Fitting an antibody to mRpL10

An arginine near the end of a helix sits in the middle of this site, touched by loops from both chains of the starting antibody. It belongs to the target, the fruit fly's large ribosomal subunit protein uL10m (mRpL10). None of these binders has been made or tested, and both structures and outcomes are computed.

Target: RGKINIQRPKAPHYERARVVAVTQPKYPELPKAKSCFKTRAERTQQQQENPYNEIIAREVRNWLDHSRLVAFFHLSSITADDIFRVRVQLHKQNLHLKSYGSKIIEQAVKNTRYEAIVPLFHSNHCIVFSPDPEKTAALLRIVRRVPQMVLLGGIVEETMLSRNQLVAYAQMPGLHAVQAQLVQTLSQAPGHLIQQLQAHQNSFVQVLDVHAKNQMNEETPKST

Starting antibody Fv: VH: EVQLVQSGAEVKKPGESLKISCKGSGYSFTSYWIGWVRQMPGKGLEWMGEIYPGDSDTEYSPSFQGQVTISADKSITTAYLQWSSLKASDTAMYYCARGYDIWTGYFDYWGQGTLVTVSS VL: DIVMTQTPLSSPVTLGQPASISCRSSQSLVYWDGNTYLSWLQQRPGQPPRLLIYEVSNRFSGVPDRFSGSGAGTDFTLKISRVEAEDVGVYYCMQATQFPYTFGGGTKVEIK

A model of the two together, with the target as the first chain:
């Protein structure tokens, strides 16, 4: 009962998926039926792209395209009640916890710059999406209390960040204000200047990651 | 300079309500955790819970869940610890402390403490 | 909850001599990110606590280099190489690896 209708419009998508996640298992049901017995025609048909997988892959691409914050986690053993509580806490911050099969993620990011994320999905995993990169701090505060969610890395403003870089990004007060000023300035600038500033921003984040790590290991007076 | 200034000592009777305050200054109040730590007379330290004033995200130690309320008013850069009904066992020194960052859980700056005495 | 056990309970020390304080946790303090979230606090008489050492061995800003921390896993040590009069007080270890955060029972350092 309660299978997700993949023909639904995008706008109410999250609310209905939340309700289904509370009442039903969130894994795909279809792959089991396809593997029981095979003729030559069935093997050929199974080699074809599964239309259901492509629709789910399109959903993943849509989340990636509309999310300025994406975070990847390895998911250890966690009860259904605990993961639901975490999902509710995340949702209050406009953070959307999702799980997808590795094949679907691989299909969704094929021929994109995000292909590098595919190895992250060989284990039990989940993904958090948000349109608000300023919510990176809220995400990290919430998952810090959930040791079963192990941060692997993320994407902020289309830049791939390692685990340490993402944590450093979240800890920089005023970065969102700097990002807002930068975006306002760049909307009036040539395209190659925007690329140069984006590369500089990525280098700056990497430098802060190294400094934050060194200061936490040796001496780190963040507020002084 | 970073400062956490707490409200003054309180003498109360069992069953009374109380709200003590911790005013932060010299830093971006909404960007740091504020934790509350109890020290009973002659005893060690106990973490009671914490609040992130930027979005009022609040976490309680299980030992204090339902016993106290932690809140903040970011317009006056003040965090609060309150009881709806004090017990004699609530007699203690209460400290507020600022979290160093959102991840590590270290407290870098501490208030001077608020002594709460609950006796009949 | 992770239990933090400190020894000794009291450490009378002659001025200029070393002091060593032990802290043991009921389980490993290594978090999945590879970091160990153990800190040491000093509470001088009549004062609030102050941070001395974070992440096992890193001195906080303004803390003299006579304070050093060491250890791994479940066993941690705070050392004061040469005790001065201003070092009198109670020292606490604290873990932040797992909620709720917990403290050791404290070690009183005093001059004999």
């Amino acid at each position: 009962r309660g299978k997700i209708n993949i023909q639904r419009p995008k706008a109410p998508h999250y609310e209905r998926a939340r309700v289904v996640a509370v009442t039903q298992p969130k894994y795909p049901e279809l792959p089991k039926a396809k593997s029981c017995f095979k003729t030559r025609a069935e093997r050929t048909q199974q080699q074809q792209e599964n239309p259901y997988n492509e629709i789910i892959a399109r959903e993943v691409r849509n989340w990636l395209d509309h999310s300025r914050l994406v975070a990847f986690f390895h998911l250890s053993s966690i009860t259904a009640d605990d993961i639901f509580r975490v999902r509710v806490q995340l949702h209050k911050q406009n953070l959307h916890l999702k799980s997808y099969g590795s094949k679907i993620i691989e299909q969704a990011v094929k021929n994109t710059r995000y292909e590098a994320i595919v190895p992250l999905f060989h284990s039990n995993h989940c993904i958090v999406f948000s349109p608000d990169p300023e919510k990176t701090a809220a995400l990290l505060r919430i998952v810090r209390r959930v040791p079963q969610m192990v941060l692997l890395g993320g994407i902020v403003e289309e830049t791939m960040l390692s685990r340490n870089q993402l944590v450093a990004y979240a800890q920089m007060p005023g970065l969102h204000a700097v990002q807002a000023q930068l975006v306002q300035t760049l909307s009036q600038a040539p395209g190659h200047l925007i690329q140069q500033l984006q590369a500089h921003q990525n280098s700056f984040v990497q430098v802060l990651d190294v400094h934050a790590k060194n200061q936490m290991n040796e001496e780190t007076p963040k507020s002084t | 300079e970073v400062q956490l200034v707490q409200s003054g000592a309180e003498v109360k009777k069992p069953g009374e309500s109380l709200k003590i305050s911790c005013k932060g200054s010299g830093y971006s109040f909404t960007s740091y955790w504020i934790g509350w730590v109890r020290q009973m007379p002659g005893k060690g330290l106990e973490w009671m819970g914490e609040i992130y004033p930027g979005d009022s995200d609040t976490e309680y130690s299980p030992s204090f869940q339902g016993q106290v309320t932690i809140s903040a008013d970011k317009s006056i850069t003040t965090a609060y610890l309150q009881w709806s009904s004090l017990k004699a066992s609530d007699t203690a020194m209460y400290y507020c402390a600022r979290g160093y960052d959102i991840w590590t859980g270290y407290f870098d700056y501490w208030g001077q403490g608020t002594l709460v005495t609950v006796s009949s | 909850d992770i239990v933090m056990t400190q020894t000794p309970l009291s450490s009378p020390v002659t001025l200029g001599q070393p002091a060593s304080i032990s802290c043991r946790s009921s389980q490993s303090l290594v978090y999945w990110d590879g970091n160990t979230y153990l800190s040491w606090l000093q509470q001088r008489p009549g004062q609030p606590p102050r941070l001395l050492i974070y992440e096992v061995s890193n001195r906080f800003s303004g803390v003299p280099d006579r304070f050093s921390g060491s250890g791994a896993g479940t066993d941690f040590t705070l050392k004061i190489s040469r005790v001065e009069a201003e070092d009198v007080g109670v020292y606490y270890c604290m873990q932040a690896t797992q909620f709720p955060y917990t403290f050791g029972g404290g070690t009183k350092v005093e001059i004999k």

Numbering runs sequentially along each chain, without an antibody scheme. Binder residues are marked heavy or light, and all others are the target's.

That arginine is R144. Heavy W103 and light Y31 and Y37 lie against it. Nearby, R141 forms salt bridges with heavy D55 and D57, and R145 with heavy D57 and E59. Each trial is compared with the working design, the best so far.

What does heavy E59D/light Y54R do?

Prediction: The ranking is about level. The shorter acid in CDR-H2 keeps its salt bridge to R145 but stops resting against it. The new framework arginine reaches the backbone of E218, though it also approaches the like charge of K222. Gains and costs may cancel, and neither change is kept.

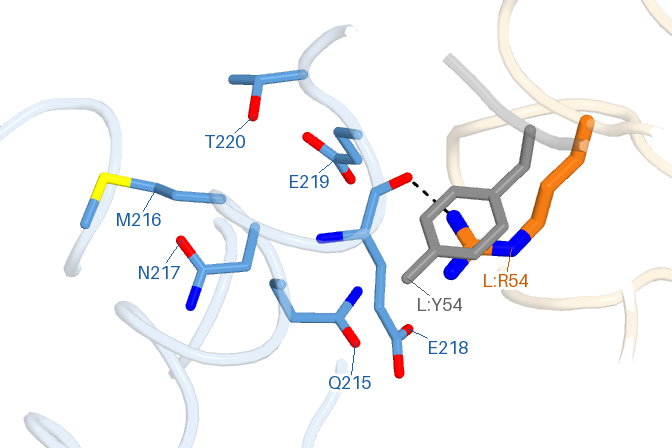
Light Y54R near E218 and E219, with the old side chain gray, the new one orange and target residues blue. Dashes in these pictures mark polar contacts in a single prediction; the discussion ignores those that don't recur across predictions.

How does light Y31W/F99Q fare?

Prediction: It ranks worse and is dropped. In CDR-L1, the tyrosine lies against R144 and hydrogen-bonds to its backbone, whereas tryptophan, lacking the hydroxyl, contacts only P147. In CDR-L3, glutamine merely grazes R145, where phenylalanine offers a flat face. Either loss could explain the result.

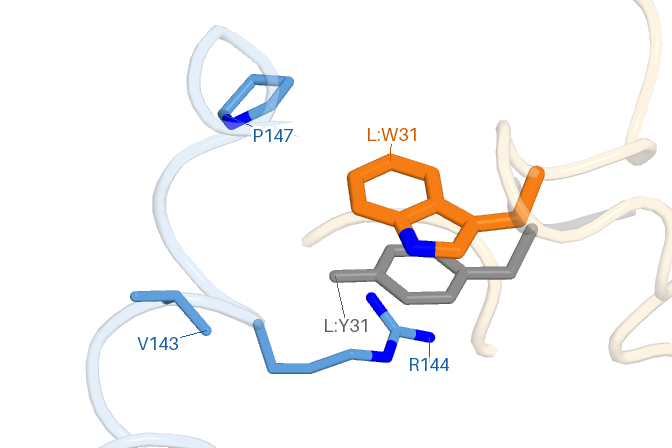
Light Y31W beside V143, R144 and P147.

What about light W32S/A96L?

Prediction: This pair ranks better and enters the working design. The CDR-L1 tryptophan covers P147, V150, L151 and R163, while serine retains only P147 and adds a hydrogen bond to its backbone. As the antibody shifts, light D33 pairs with R163, heavy W103 reaches V143, and heavy E50 replaces heavy D57 at R145. Removing bulk plausibly lets the loops settle, since light position 96 makes the same backbone bond to R144 either way, but the two changes are not separated.

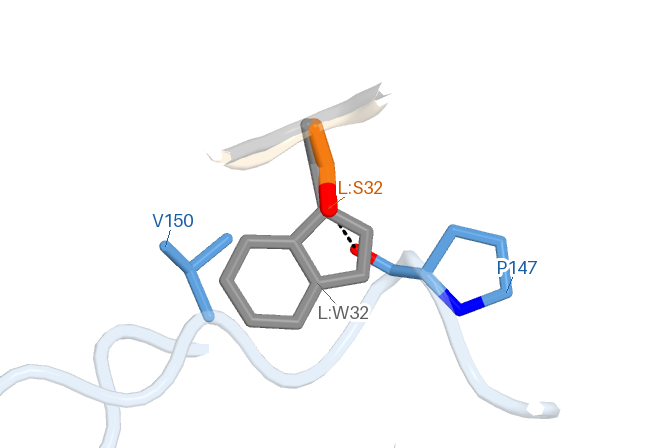
Light W32S by P147 and V150, with the old binder overlaid on the new pose.

Does heavy S28D/S31R with light F60D make a difference?

Prediction: Very little, and the working design stands. Heavy S31 in CDR-H1 bonds to Q171 through its backbone. Arginine preserves that bond, adding a salt bridge to E134 and hydrogen bonds to the backbones of A170 and M172. Heavy position 28 still only brushes P173, and light position 60 stays out of contact. Losses elsewhere, including heavy I102 against R141, may offset the additions.

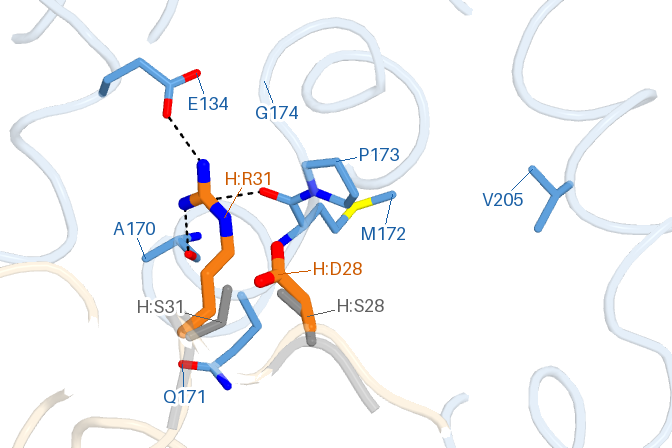
Heavy S31R and S28D with E134 and the stretch from A170 to G174.

What happens with heavy Y27N alone?

Prediction: The ranking hardly moves, so the tyrosine stays. Neither side chain has a steady partner at this CDR-H1 position. The pose shifts and trades contacts elsewhere, with no evident net benefit.

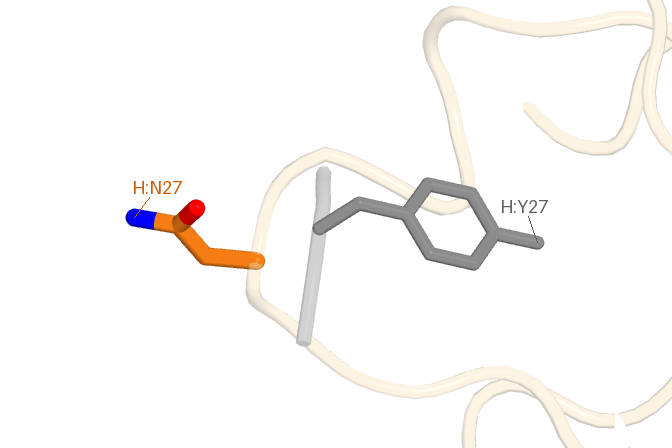
Heavy Y27N, with the old binder overlaid on the new pose and no target residue close enough to draw.

How about heavy S31R/E50I?

Prediction: Together they are expected to hurt, and both are set aside. The arginine again reaches the backbones of A170 and M172, this time without the E134 salt bridge. Isoleucine in CDR-H2 gives up the glutamate's bridge to R145, although heavy D57 picks one up. Heavy I102 also loses A137 and R141, so the cost may lie in the overall shift.

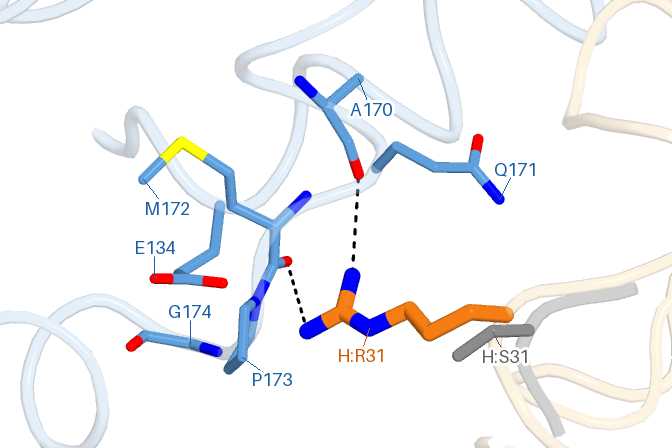
Heavy S31R near E134, A170, Q171 and M172.

What comes of heavy S31R/Y52W with light L96A?

Prediction: The design ranks slightly better, and all three changes carry forward. Heavy R31 pairs with E134 and bonds to the A170 backbone. In CDR-H2, tryptophan takes over from tyrosine against R141, offering a broader ring of the kind that suits arginine's flat, charged end. Light position 96 returns to alanine with its backbone bond intact, suggesting that leucine is dispensable.

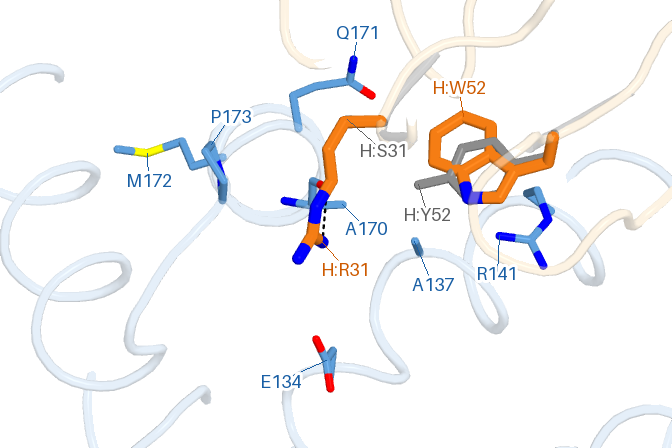
Heavy S31R and Y52W with E134, A137, R141 and Q171, the old binder overlaid on the new pose.

Where does heavy W103E with light Y31Q/E55Y/T97R lead?

Prediction: It ranks far worse and is discarded, with no reliable placement on the target. In the working design, heavy W103 in CDR-H3 lies against L140, V143, R144 and R163, and light Y31 against R144 and P147. Light E55 and T97 make little or no contact. Replacing both rings with polar side chains probably strips away central packing, though no single change can be blamed.

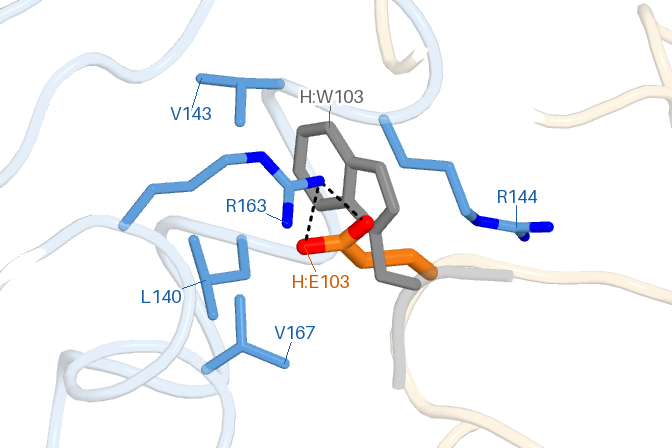
Heavy W103E with L140, V143, R144, R163 and V167.

What is the effect of heavy E50I/Y109S with light R59L/F60D?

Prediction: The set is expected to help slightly and is adopted. Heavy E50I again removes a salt bridge to R145. The other positions, in CDR-H3 and CDR-L2, have no lasting target contact before or after. Light T97 gains a backbone hydrogen bond to R144, but the contacts do not clearly explain the improvement.

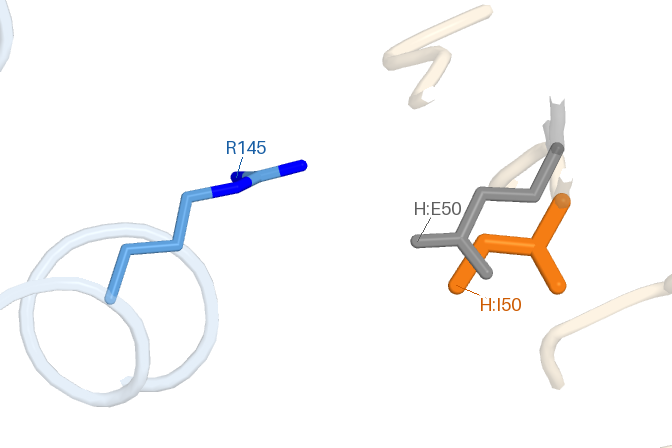
Heavy E50I beside R145.

Does heavy I50M matter?

Prediction: It ranks about the same, and isoleucine remains. Methionine is more flexible, but neither hydrophobic side chain engages the target steadily. New contacts from heavy Y100 and Y106 to the target's C-terminal end bring no clear gain.

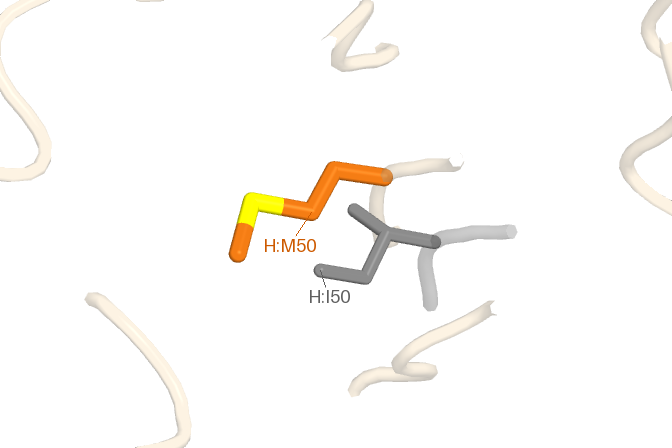
Heavy I50M, with no target residue near enough to show.

How does heavy Y100T/S109P with light L59R compare?

Prediction: It comes out roughly even and is not retained. Heavy Y100 in CDR-H3 only skims Q171, so threonine has little contact to lose, and the other two positions remain off the interface. At R145, heavy E59 gains packing while heavy D57 loses its salt bridge.

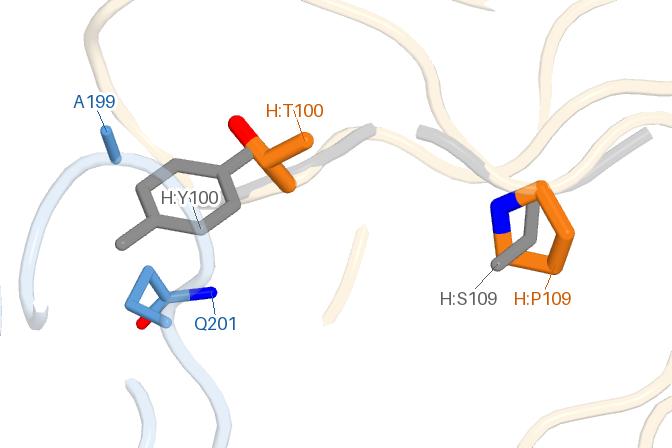
Heavy Y100T and S109P with A199 and Q201, the old binder overlaid on the new pose.

And heavy I50M/G54S?

Prediction: No appreciable effect is expected, and the working design stays. Neither CDR-H2 position holds a target contact before or after, so the added serine hydroxyl finds no steady partner across the interface. Heavy I102 slips off Q171.

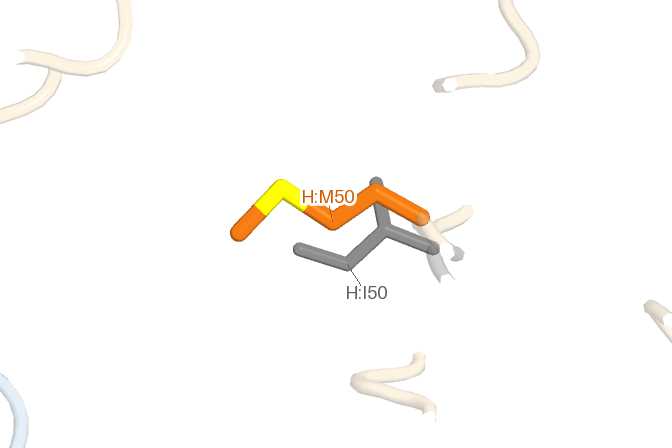
Heavy I50M, with no target residue within drawing distance.

What if light G34K accompanies heavy I50M/G54S?

Prediction: The result is again a near tie, and none is kept. The CDR-L1 glycine has no steady contact, and lysine only brushes P221. Light Y37 gains a hydrogen bond to R163 without lifting the ranking.

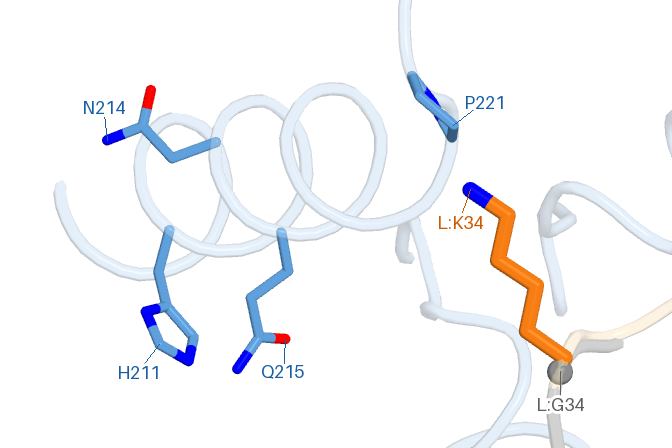
Light G34K with H211, N214, Q215 and P221.

What does heavy W52E/light V56Y bring?

Prediction: The pair is expected to hurt badly and is rejected, with no dependable pose emerging. Heavy W52 rests on A137 and R141, while light V56 in CDR-L2 has no steady contact. Glutamate could in principle pair with R141, but it removes a broad ring and adds charge near heavy D55 and D57. That is a plausible cause, although the bulky new tyrosine could also disturb its own loop.

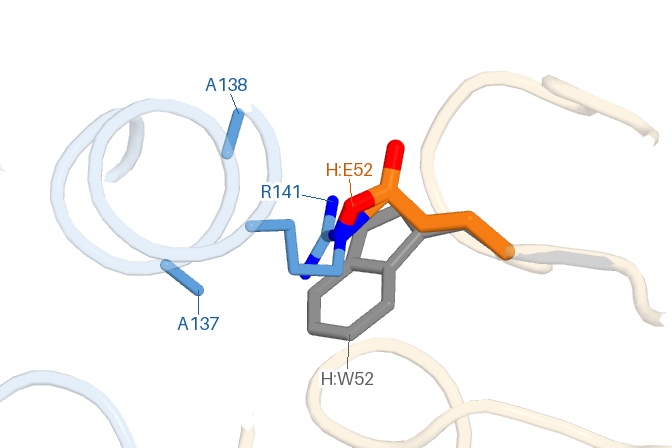
Heavy W52E by A137, A138 and R141, with the old binder overlaid on the new pose.

The best design overall carries heavy S31R/E50I/Y52W/Y109S and light W32S/R59L/F60D. It ranks far better than the start, and its interface is predicted with confidence.

Final antibody Fv: VH: EVQLVQSGAEVKKPGESLKISCKGSGYSFTRYWIGWVRQMPGKGLEWMGIIWPGDSDTEYSPSFQGQVTISADKSITTAYLQWSSLKASDTAMYYCARGYDIWTGYFDSWGQGTLVTVSS VL: DIVMTQTPLSSPVTLGQPASISCRSSQSLVYSDGNTYLSWLQQRPGQPPRLLIYEVSNLDSGVPDRFSGSGAGTDFTLKISRVEAEDVGVYYCMQATQFPYTFGGGTKVEIK

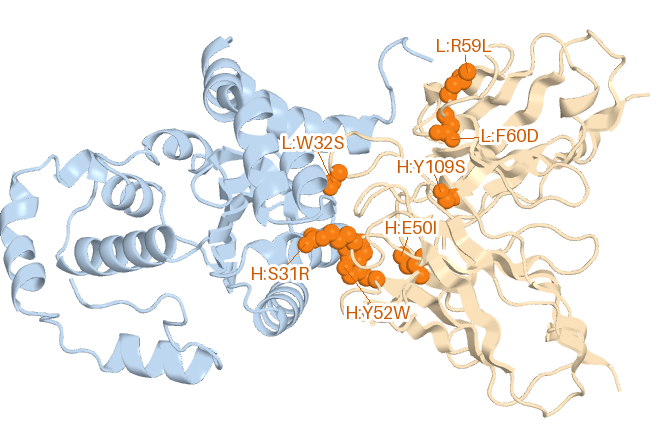
The whole final complex, with the target pale blue, the binder pale orange and side chains that differ from the start as orange spheres.

Against this target, the predictions favor meeting the arginines with aromatic rings and nearby acids. Heavy W103 covers R144 and the hydrophobic L140, V143 and V167, while light Y31 bonds to the R144 backbone. Heavy W33 and W52 lie against R141, and light F99 against R145. Heavy D55, D57 and E59 supply the opposing charge for R141 and R145, as light D33 does for R163.

At the edges, the favored designs have a small hydrogen-bonding residue, light S32, beside P147. Heavy R31 can reach E134, though its value seems to depend on the accompanying changes. Changes confined to positions off the interface tend to do little. Above all, the predictions favor keeping the central rings: every combination that puts a polar side chain at heavy 52 or 103, or at light 31 or 99, ranks worse, even when it offers an acid to an arginine.